User: The target is the periplasmic mercury ion-binding protein from Pseudomonadota.

Target sequence: MKKLFAALALAAVAPAWAAMQTVTLSVPGMTCETCPITVKHALSKVDGVSKTEVSFEKRQAVVTFDDAKTSVQKLIKATEDAGYPSSVKH

Starting nanobody, numbered sequentially along the chain: QWQLVESGGGLVQAGGSLRLSCTASGFTFSTYLMGWYRQTAGNEREWVAFIDGDDITIYADSVKGRFTISRDNAKNTVYLQMNSLKPEDTAVYYCAAYEYNPRRPITELRYWGQGTPVTVSS

Predicted starting complex, target first:
Amino acid sequence: MKKLFAALALAAVAPAWAAMQTVTLSVPGMTCETCPITVKHALSKVDGVSKTEVSFEKRQAVVTFDDAKTSVQKLIKATEDAGYPSSVKH
Amino acid sequence: QWQLVESGGGLVQAGGSLRLSCTASGFTFSTYLMGWYRQTAGNEREWVAFIDGDDITIYADSVKGRFTISRDNAKNTVYLQMNSLKPEDTAVYYCAAYEYNPRRPITELRYWGQGTPVTVSS
């Protein structure tokens, strides 16, 4: 009986693959052609961010990040500190 | 004297590739936001790509996945690698430089090149 259970417990330990998350942020203040680079710069400098896609046309940023190193709240703070308040887009 | 000089334009068939260069003189290149614009006859210039002093890049949706902007600060040069060219990419391509400040919105174009024409035939 005993043996299978060690295996079951270990299955839950593969979070390294599930640590990467993607969030879409609405950034309505990106109203100039060069505004998106400031937003992308701010997000890309957050430790744990691996990819940032910023769309001027859609006024949004799609961020891929390691949730063991950072969080959506820290991403929102980074854009806010750069002068571009943001929120999660559903 | 501050100058931006574009080169590398020309005639190429659809599906082909070109690499544009823009060499800057007379300023501290590494601290400027560099970019490429293009202009077709009868239209306003449209932005194509930007690269900042930390090599953060952004692209217009119409060129994503086909164009790559890069810079070589030792040579004061910014590049635009254009792959998978389409007839719609036909334009005069301009290099631009903005005074870069990561703590403030970038609001003023400082320098502008003379342009290099690109023609993509079908």

Model: Every structure and change in binding described here is predicted, not measured.

User: Tell me plainly whether Tyr98Phe + Ile106Tyr in the binder helps or harms binding.

Model: It is predicted to help, and becomes the working design. Both CDR3 positions keep their hold on target Thr34 in part or whole: Phe98 still rests against it, while Tyr106 retains only the backbone hydrogen bond. The benefit may lie elsewhere, as binder Phe50, Asp54 and Ile56 gain contacts.

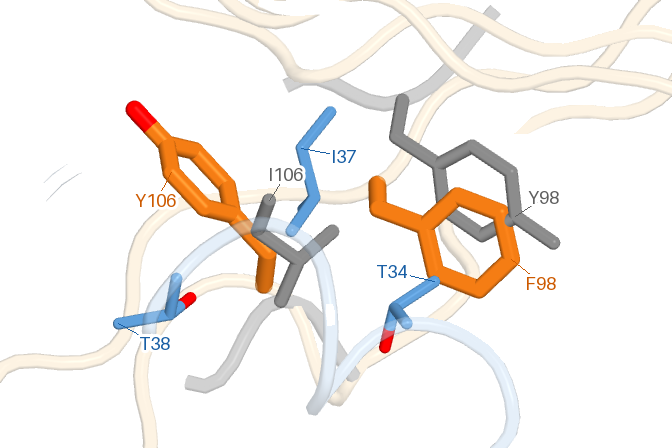
Ile106Tyr and Tyr98Phe near target Thr34, Ile37 and Thr38, with old side chains gray, new ones orange and target residues blue. Each close-up shows one of several predicted models, with close polar atoms joined by dashes; the text counts only contacts that most of the models share.

User: Should Ile56Leu + Arg104Gln be considered a gain-of-binding variant?

Model: No, it loses predicted binding. Leu56 keeps target Lys40 and His41 but gives up Ile37, and Gln104 loses a faint contact with target Thr31. The binder shifts, perhaps because leucine branches differently.

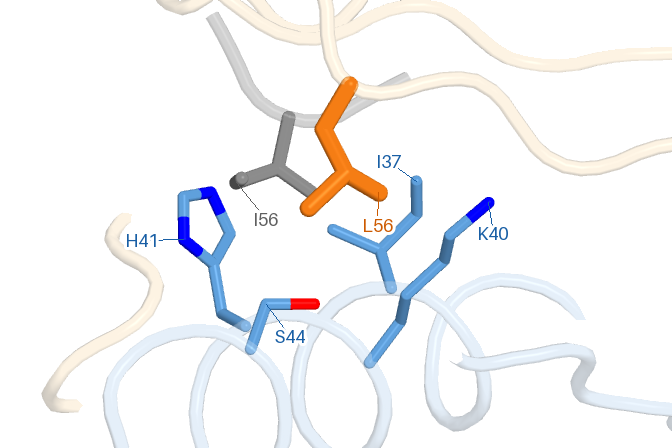
Ile56Leu beside target Ile37, Lys40 and His41.

User: Is Phe50Lys + Pro105Tyr + Tyr106Ser expected to enhance or reduce affinity?

Model: It is expected to reduce it greatly. No reliable bound arrangement emerges. Binder Phe50, in CDR2, normally lies against target Glu33 and Thr34, and lysine may replace its flat, nonpolar surface poorly, though the CDR3 edits could contribute.

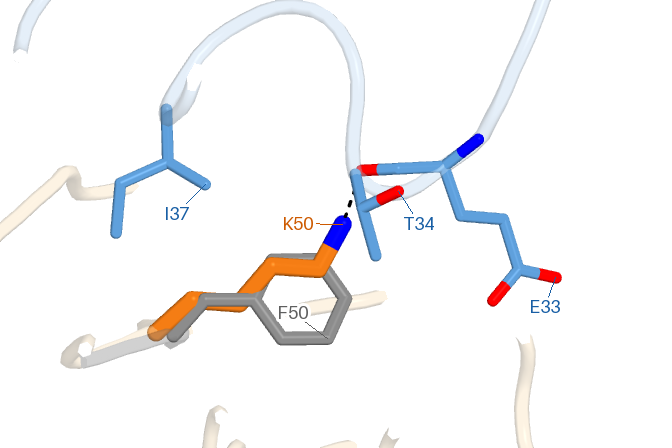
Phe50Lys with target Glu33, Thr34 and Ile37.

User: Verdict on Phe50Glu + Ile56His?

Model: Strongly detrimental in the prediction, with no dependable placement of the binder. Plausibly, Glu50 repels target Glu33, while His56 removes a hydrophobic partner for target Ile37.

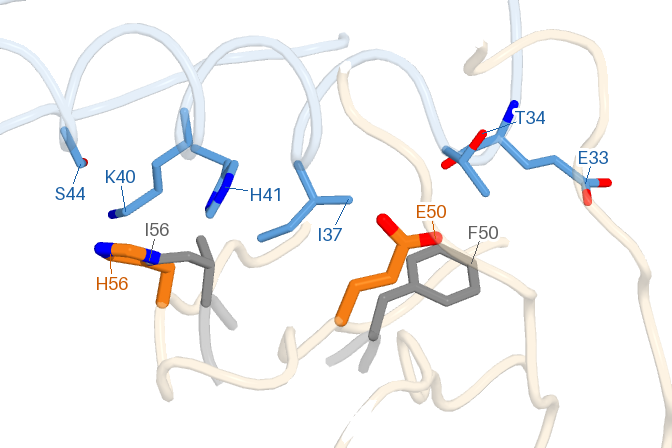
Ile56His and Phe50Glu near target Glu33, Ile37 and His41.

User: Would Ile56Asn + Arg104Tyr keep, gain or lose binding?

Model: It is likely to lose binding. Polar Asn56 only grazes target Ile37, Lys40 and His41, where isoleucine sits snugly. Tyr104 skims target Thr38 and Ala82, apparently too lightly to compensate.

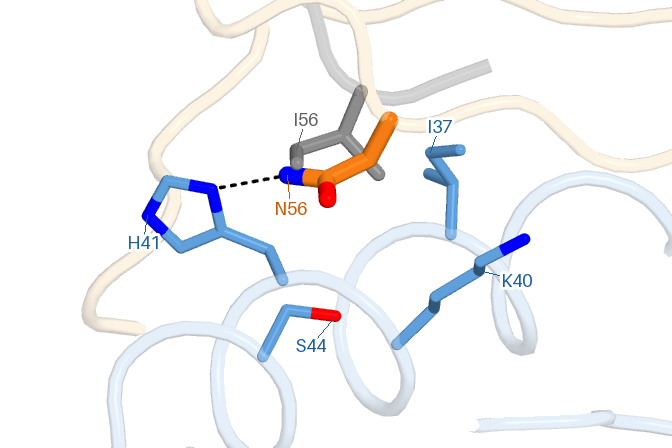
Ile56Asn beside target Ile37, Lys40, His41 and Ser44.

User: What would you anticipate from Phe50Tyr + Ile58Tyr?

Model: A steep decline in predicted binding, with no trustworthy complex. The added hydroxyl at 50 may not fit, or Tyr58 may crowd target Pro36 and Ile37, which Ile58 contacts.

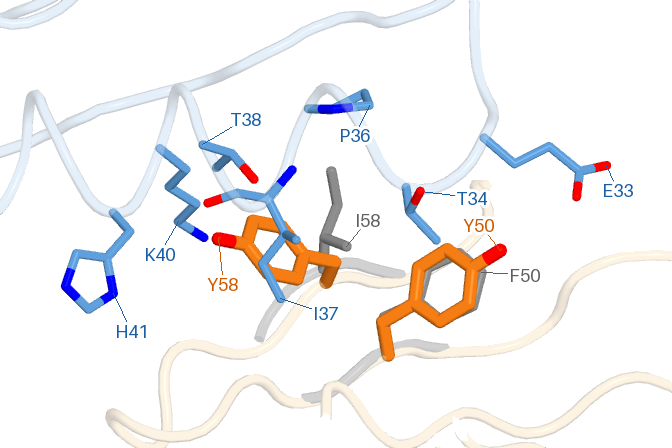
Ile58Tyr and Phe50Tyr laid onto the earlier pose, near target Glu33, Pro36 and Ile37.

User: Does Ile58Asp + Tyr106Arg help or harm?

Model: It helps predicted binding, and both edits join the working design. Asp58 trades nonpolar contact with target Pro36 and Ile37 for a salt bridge to Lys40. Arg106 gives up the backbone bond to target Thr34 and lies against Tyr84, an aromatic partner that suits arginine. Either could explain the gain.

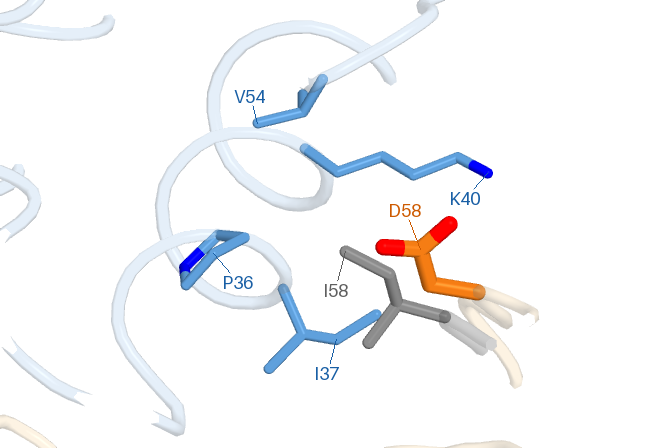
Ile58Asp with target Pro36, Ile37, Lys40 and Val54.

User: Is Leu33Phe + Asp54Gln + Thr57Gln a gain-of-binding variant?

Model: No, computed binding falls sharply, and the binder's position becomes uncertain. Leu33, in CDR1, fits against target Thr34 and Ile37, where phenylalanine may be too bulky. The CDR2 edits could also disturb contacts with target Lys40 and His41.

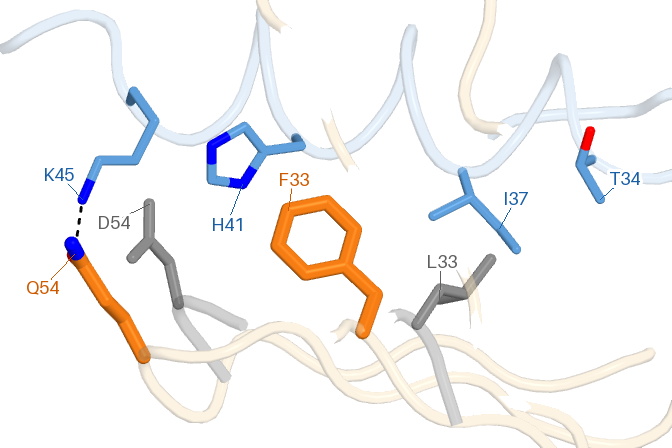
Leu33Phe and Asp54Gln near target Thr34, Ile37, His41 and Lys45.

User: Would Leu33Thr + Phe50Ser + Asp52Asn enhance or reduce affinity?

Model: A large reduction is expected, without a credible bound structure. Small polar residues at 33 and 50 probably strip the hydrophobic cover from target Thr34 and Ile37. Asn52 may also alter the hydrogen bond to target His41.

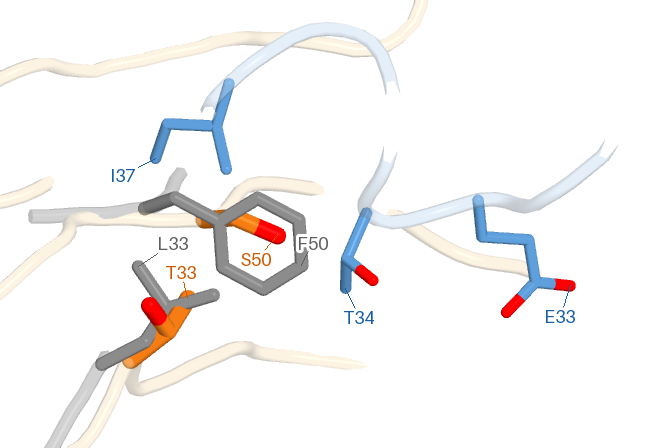
Phe50Ser and Leu33Thr with target Glu33, Thr34 and Ile37.

User: Verdict on Asp52Leu + Asp54Trp + Ile56Ser?

Model: Neutral as modelled, so the working design stands. Leu52 swaps a hydrogen bond for packing against target Ile37, Thr38 and His41, and Ser56 now hydrogen-bonds to that histidine. These gains may offset Trp54 making no lasting contact and binder Asp58 losing its salt bridge.

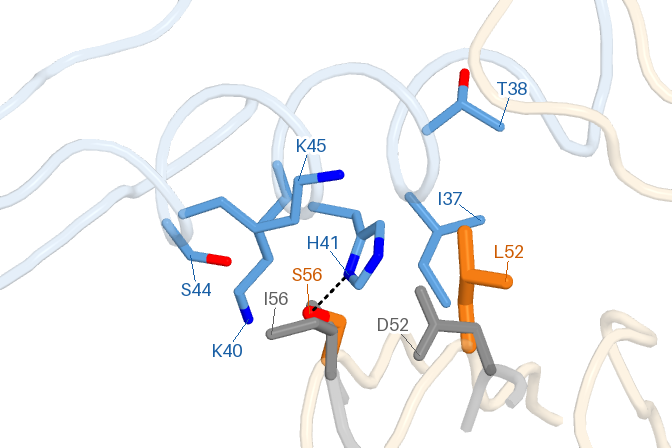
Ile56Ser and Asp52Leu beside target Ile37, Thr38 and His41.

User: Is Ile56Thr + Phe98Thr expected to keep, gain or lose binding?

Model: It is likely to keep it, and is not carried forward. Thr56 hydrogen-bonds to target Lys45, while the smaller Thr98 only brushes target Thr34. The binder shifts, bringing its Tyr37 against target Thr34 and Ile37, which may compensate.

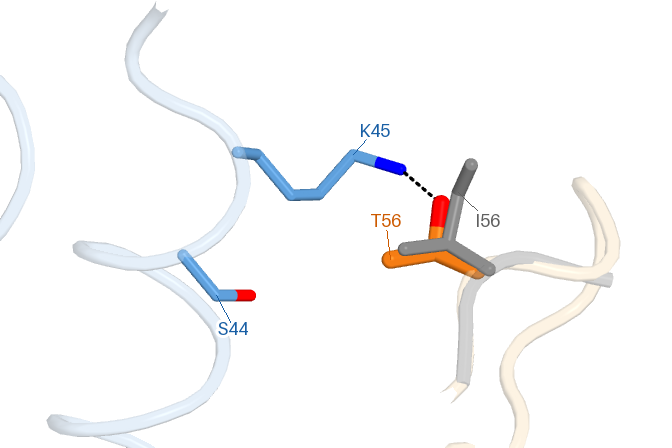
Ile56Thr near target Ser44 and Lys45, with the old binder laid onto the new pose.

User: What outcome would you anticipate for Asp52Thr + Thr57Trp + Phe98His?

Model: Essentially no predicted change, so the working design stays. Thr52 still touches target His41, and His98 target Thr34. Trp57 keeps the bond to target Lys40, presumably because it runs through the backbone. Binder Asp54 gains a salt bridge as Asp58 loses one.

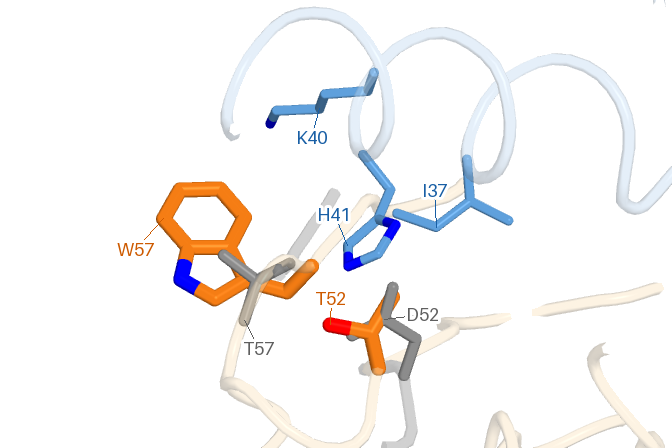
Thr57Trp and Asp52Thr with target Ile37, Lys40 and His41.

User: Tell me whether Phe98Tyr + Pro105Lys + Thr107His helps or harms.

Model: It is predicted to help greatly, and all three edits enter the working design. Unlike the proline, Lys105 reaches the target, hydrogen-bonding to the backbone of Asp81 and touching Ala82. Tyr98 and His107 sit against target Thr34, though Thr107's hydrogen bond is gone. Binder Arg106 adds a hydrogen bond to target Tyr84, Asp54 pairs with target Lys45, and Asp58 leaves target Lys40 for Ile37. No single edit can take the credit.

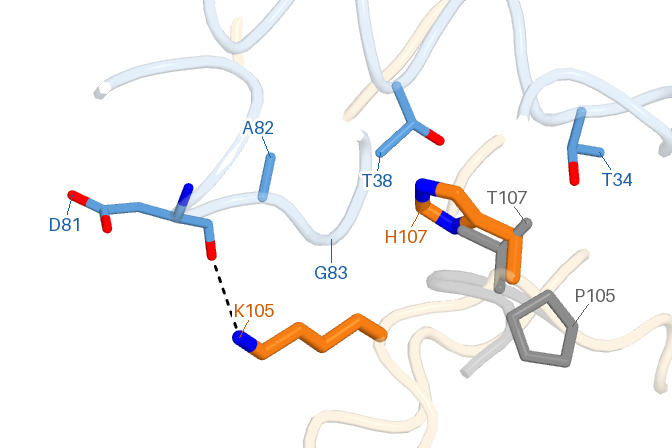
Pro105Lys and Thr107His near target Thr34, Asp81 and Ala82, with the old binder laid onto the new pose.

User: Does Ile51Leu + Ile56Val + Arg106Tyr count as a gain-of-binding variant?

Model: No, it loses modelled binding. Val56 keeps the same partners, and position 51 is peripheral. The likelier cause is Tyr106, which loses arginine's hydrogen bond and close contact with target Tyr84.

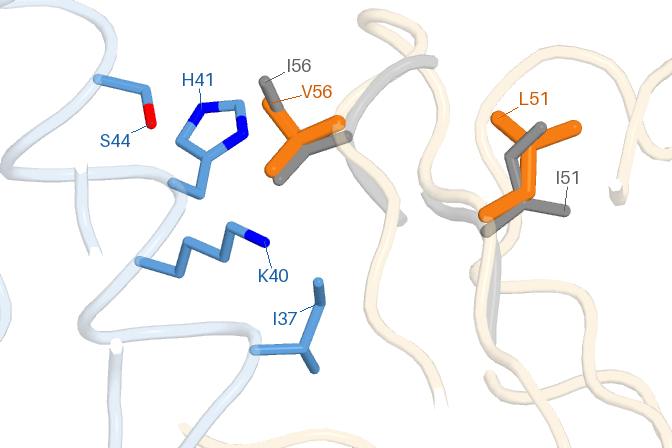
Ile56Val and Ile51Leu beside target Ile37, Lys40 and His41.

User: Is Phe50Arg + Asp54Leu + Lys105Trp affinity-enhancing or affinity-reducing?

Model: It is expected to be strongly reducing, and the binder cannot be placed reliably. Each edit could contribute: Arg50 replaces a central ring with a charge, Leu54 cannot form a salt bridge to target Lys45, and Trp105 may lose the bond to target Asp81.

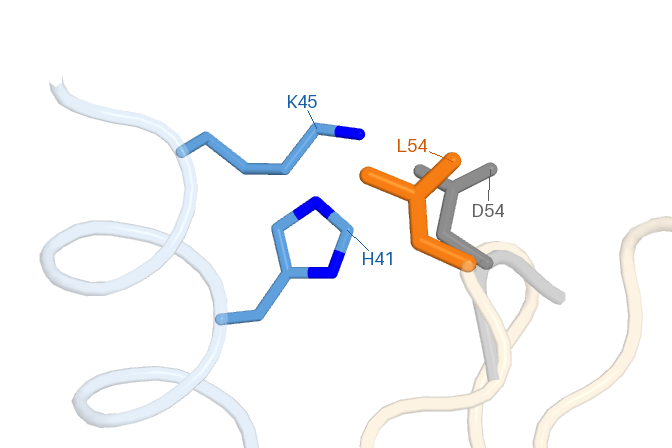
Asp54Leu laid onto the earlier pose, near target His41 and Lys45.

User: Verdict on Ile56Tyr + Thr57Asn?

Model: Detrimental, by prediction. Tyr56 covers more of the target helix, adding Ile37 and Ser44, but Asn57 loses the backbone bond to target Lys40, and binder Asp54 its salt bridge. The larger ring may displace CDR2.

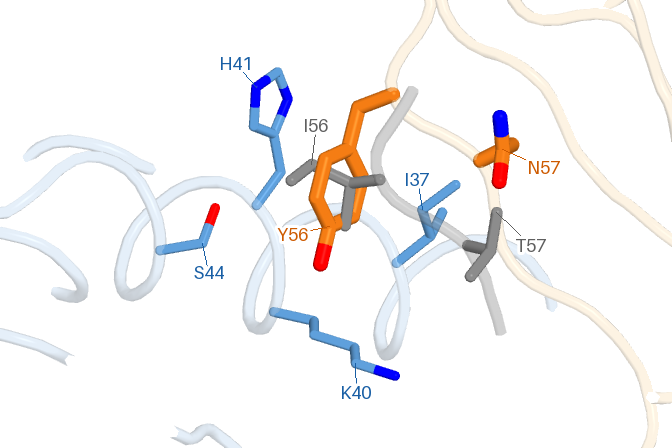
Ile56Tyr and Thr57Asn with target Ile37, Lys40, His41 and Ser44.

User: Would Leu33Arg + Ile51Leu keep, gain or lose binding?

Model: It is likely to lose a great deal, leaving no convincing complex. Arg33 is the main suspect, since it puts a long, charged side chain where leucine meets target Thr34 and Ile37, whereas binder Ile51 hardly reaches the target.

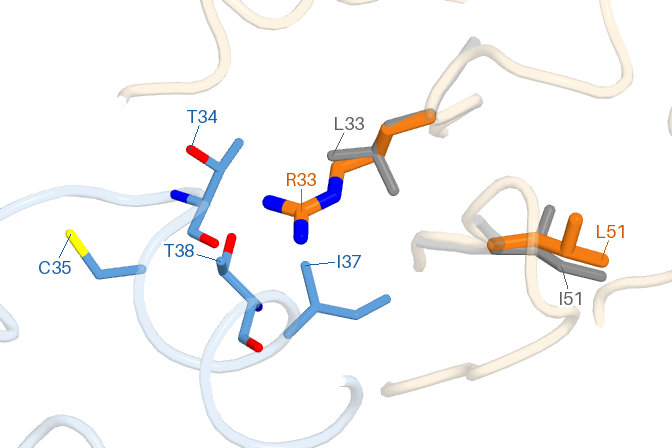
Leu33Arg and Ile51Leu laid onto the earlier pose, near target Thr34 and Ile37.

User: What would you anticipate from Phe50Trp + Thr57Trp + His107Gly?

Model: A large predicted decline. Trp50 meets target His41 instead of Glu33, Thr34 and Ile37, Trp57 disengages, and Gly107 has no side chain to offer target Thr34. Trp57 appears in an earlier neutral step, so the other two edits seem likelier causes.

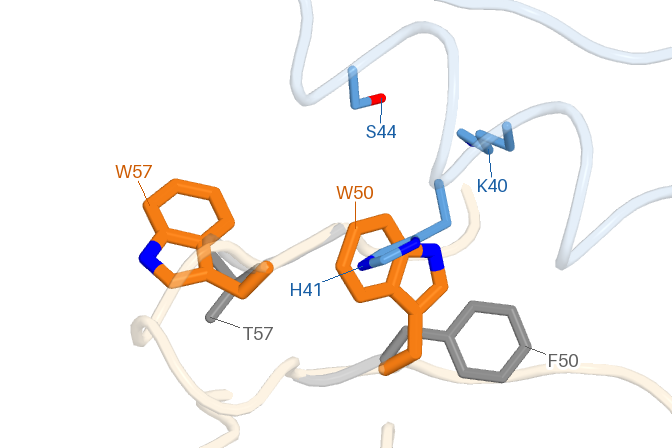
Phe50Trp and Thr57Trp near target Lys40, His41 and Ser44, with the old binder laid onto the new pose.

User: Does Thr28Ile + Lys105Pro help or harm?

Model: Neither, really, in the prediction, so it is not adopted. Position 28 stays clear of the target. Pro105 exchanges contacts with target Asp81 and Ala82 for a backbone hydrogen bond to Tyr84, suggesting that the lysine is dispensable.

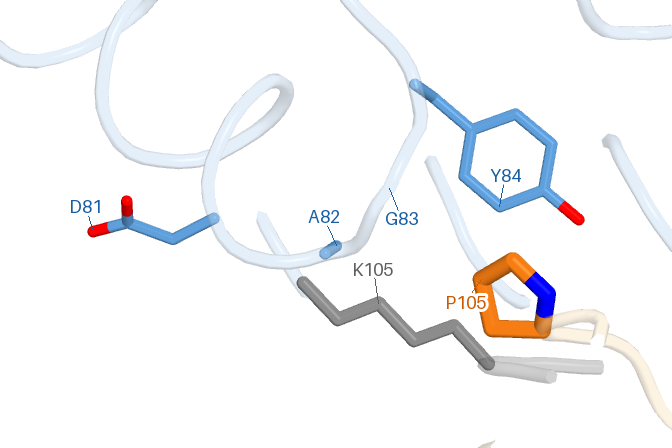
Lys105Pro beside target Asp81, Ala82, Gly83 and Tyr84.

User: Which design ranks best overall?

Model: The working design from the Phe98Tyr + Pro105Lys + Thr107His step, predicted to bind far better than the start. Its net edits are Ile58Asp + Pro105Lys + Ile106Arg + Thr107His.

Its sequence: QWQLVESGGGLVQAGGSLRLSCTASGFTFSTYLMGWYRQTAGNEREWVAFIDGDDITDYADSVKGRFTISRDNAKNTVYLQMNSLKPEDTAVYYCAAYEYNPRRKRHELRYWGQGTPVTVSS

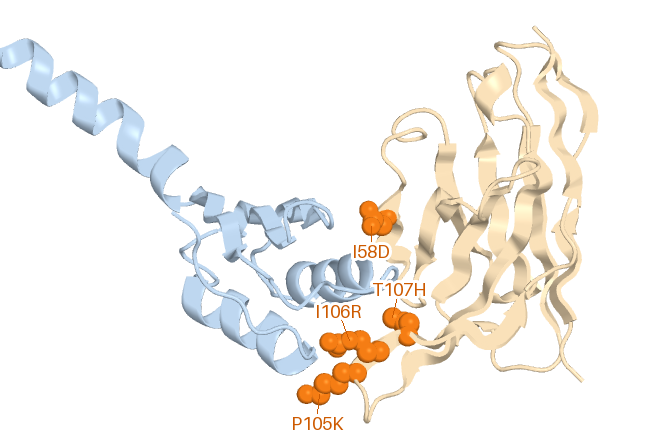
The whole final complex, with the target pale blue, the binder pale orange and side chains that differ from the start as orange spheres.

User: What does this target want from a binder?

Model: The predictions favor binder Leu33 and Phe50 as hydrophobic cover for target Thr34 and Ile37, with framework Tyr37 hydrogen-bonding to target Glu33. Every large loss includes an edit at 33 or 50, though always alongside others.

Along the target helix, they favor complementary CDR2 contacts: Asp52 bonding to target His41, acidic Asp54 facing target Lys45, and a backbone bond from 57 to target Lys40. This region is more forgiving, and accepts aspartate at 58. Isoleucine suits 56, while hydrogen-bonding serine and threonine appear there in neutral variants.

In CDR3, they favor rings at 98 and 107 against target Thr34, arginine at 106 against target Tyr84, and either lysine or proline at 105. Above all, they argue against charged, small polar or larger side chains at binder positions 33 and 50, even a replacement as similar as tyrosine for phenylalanine.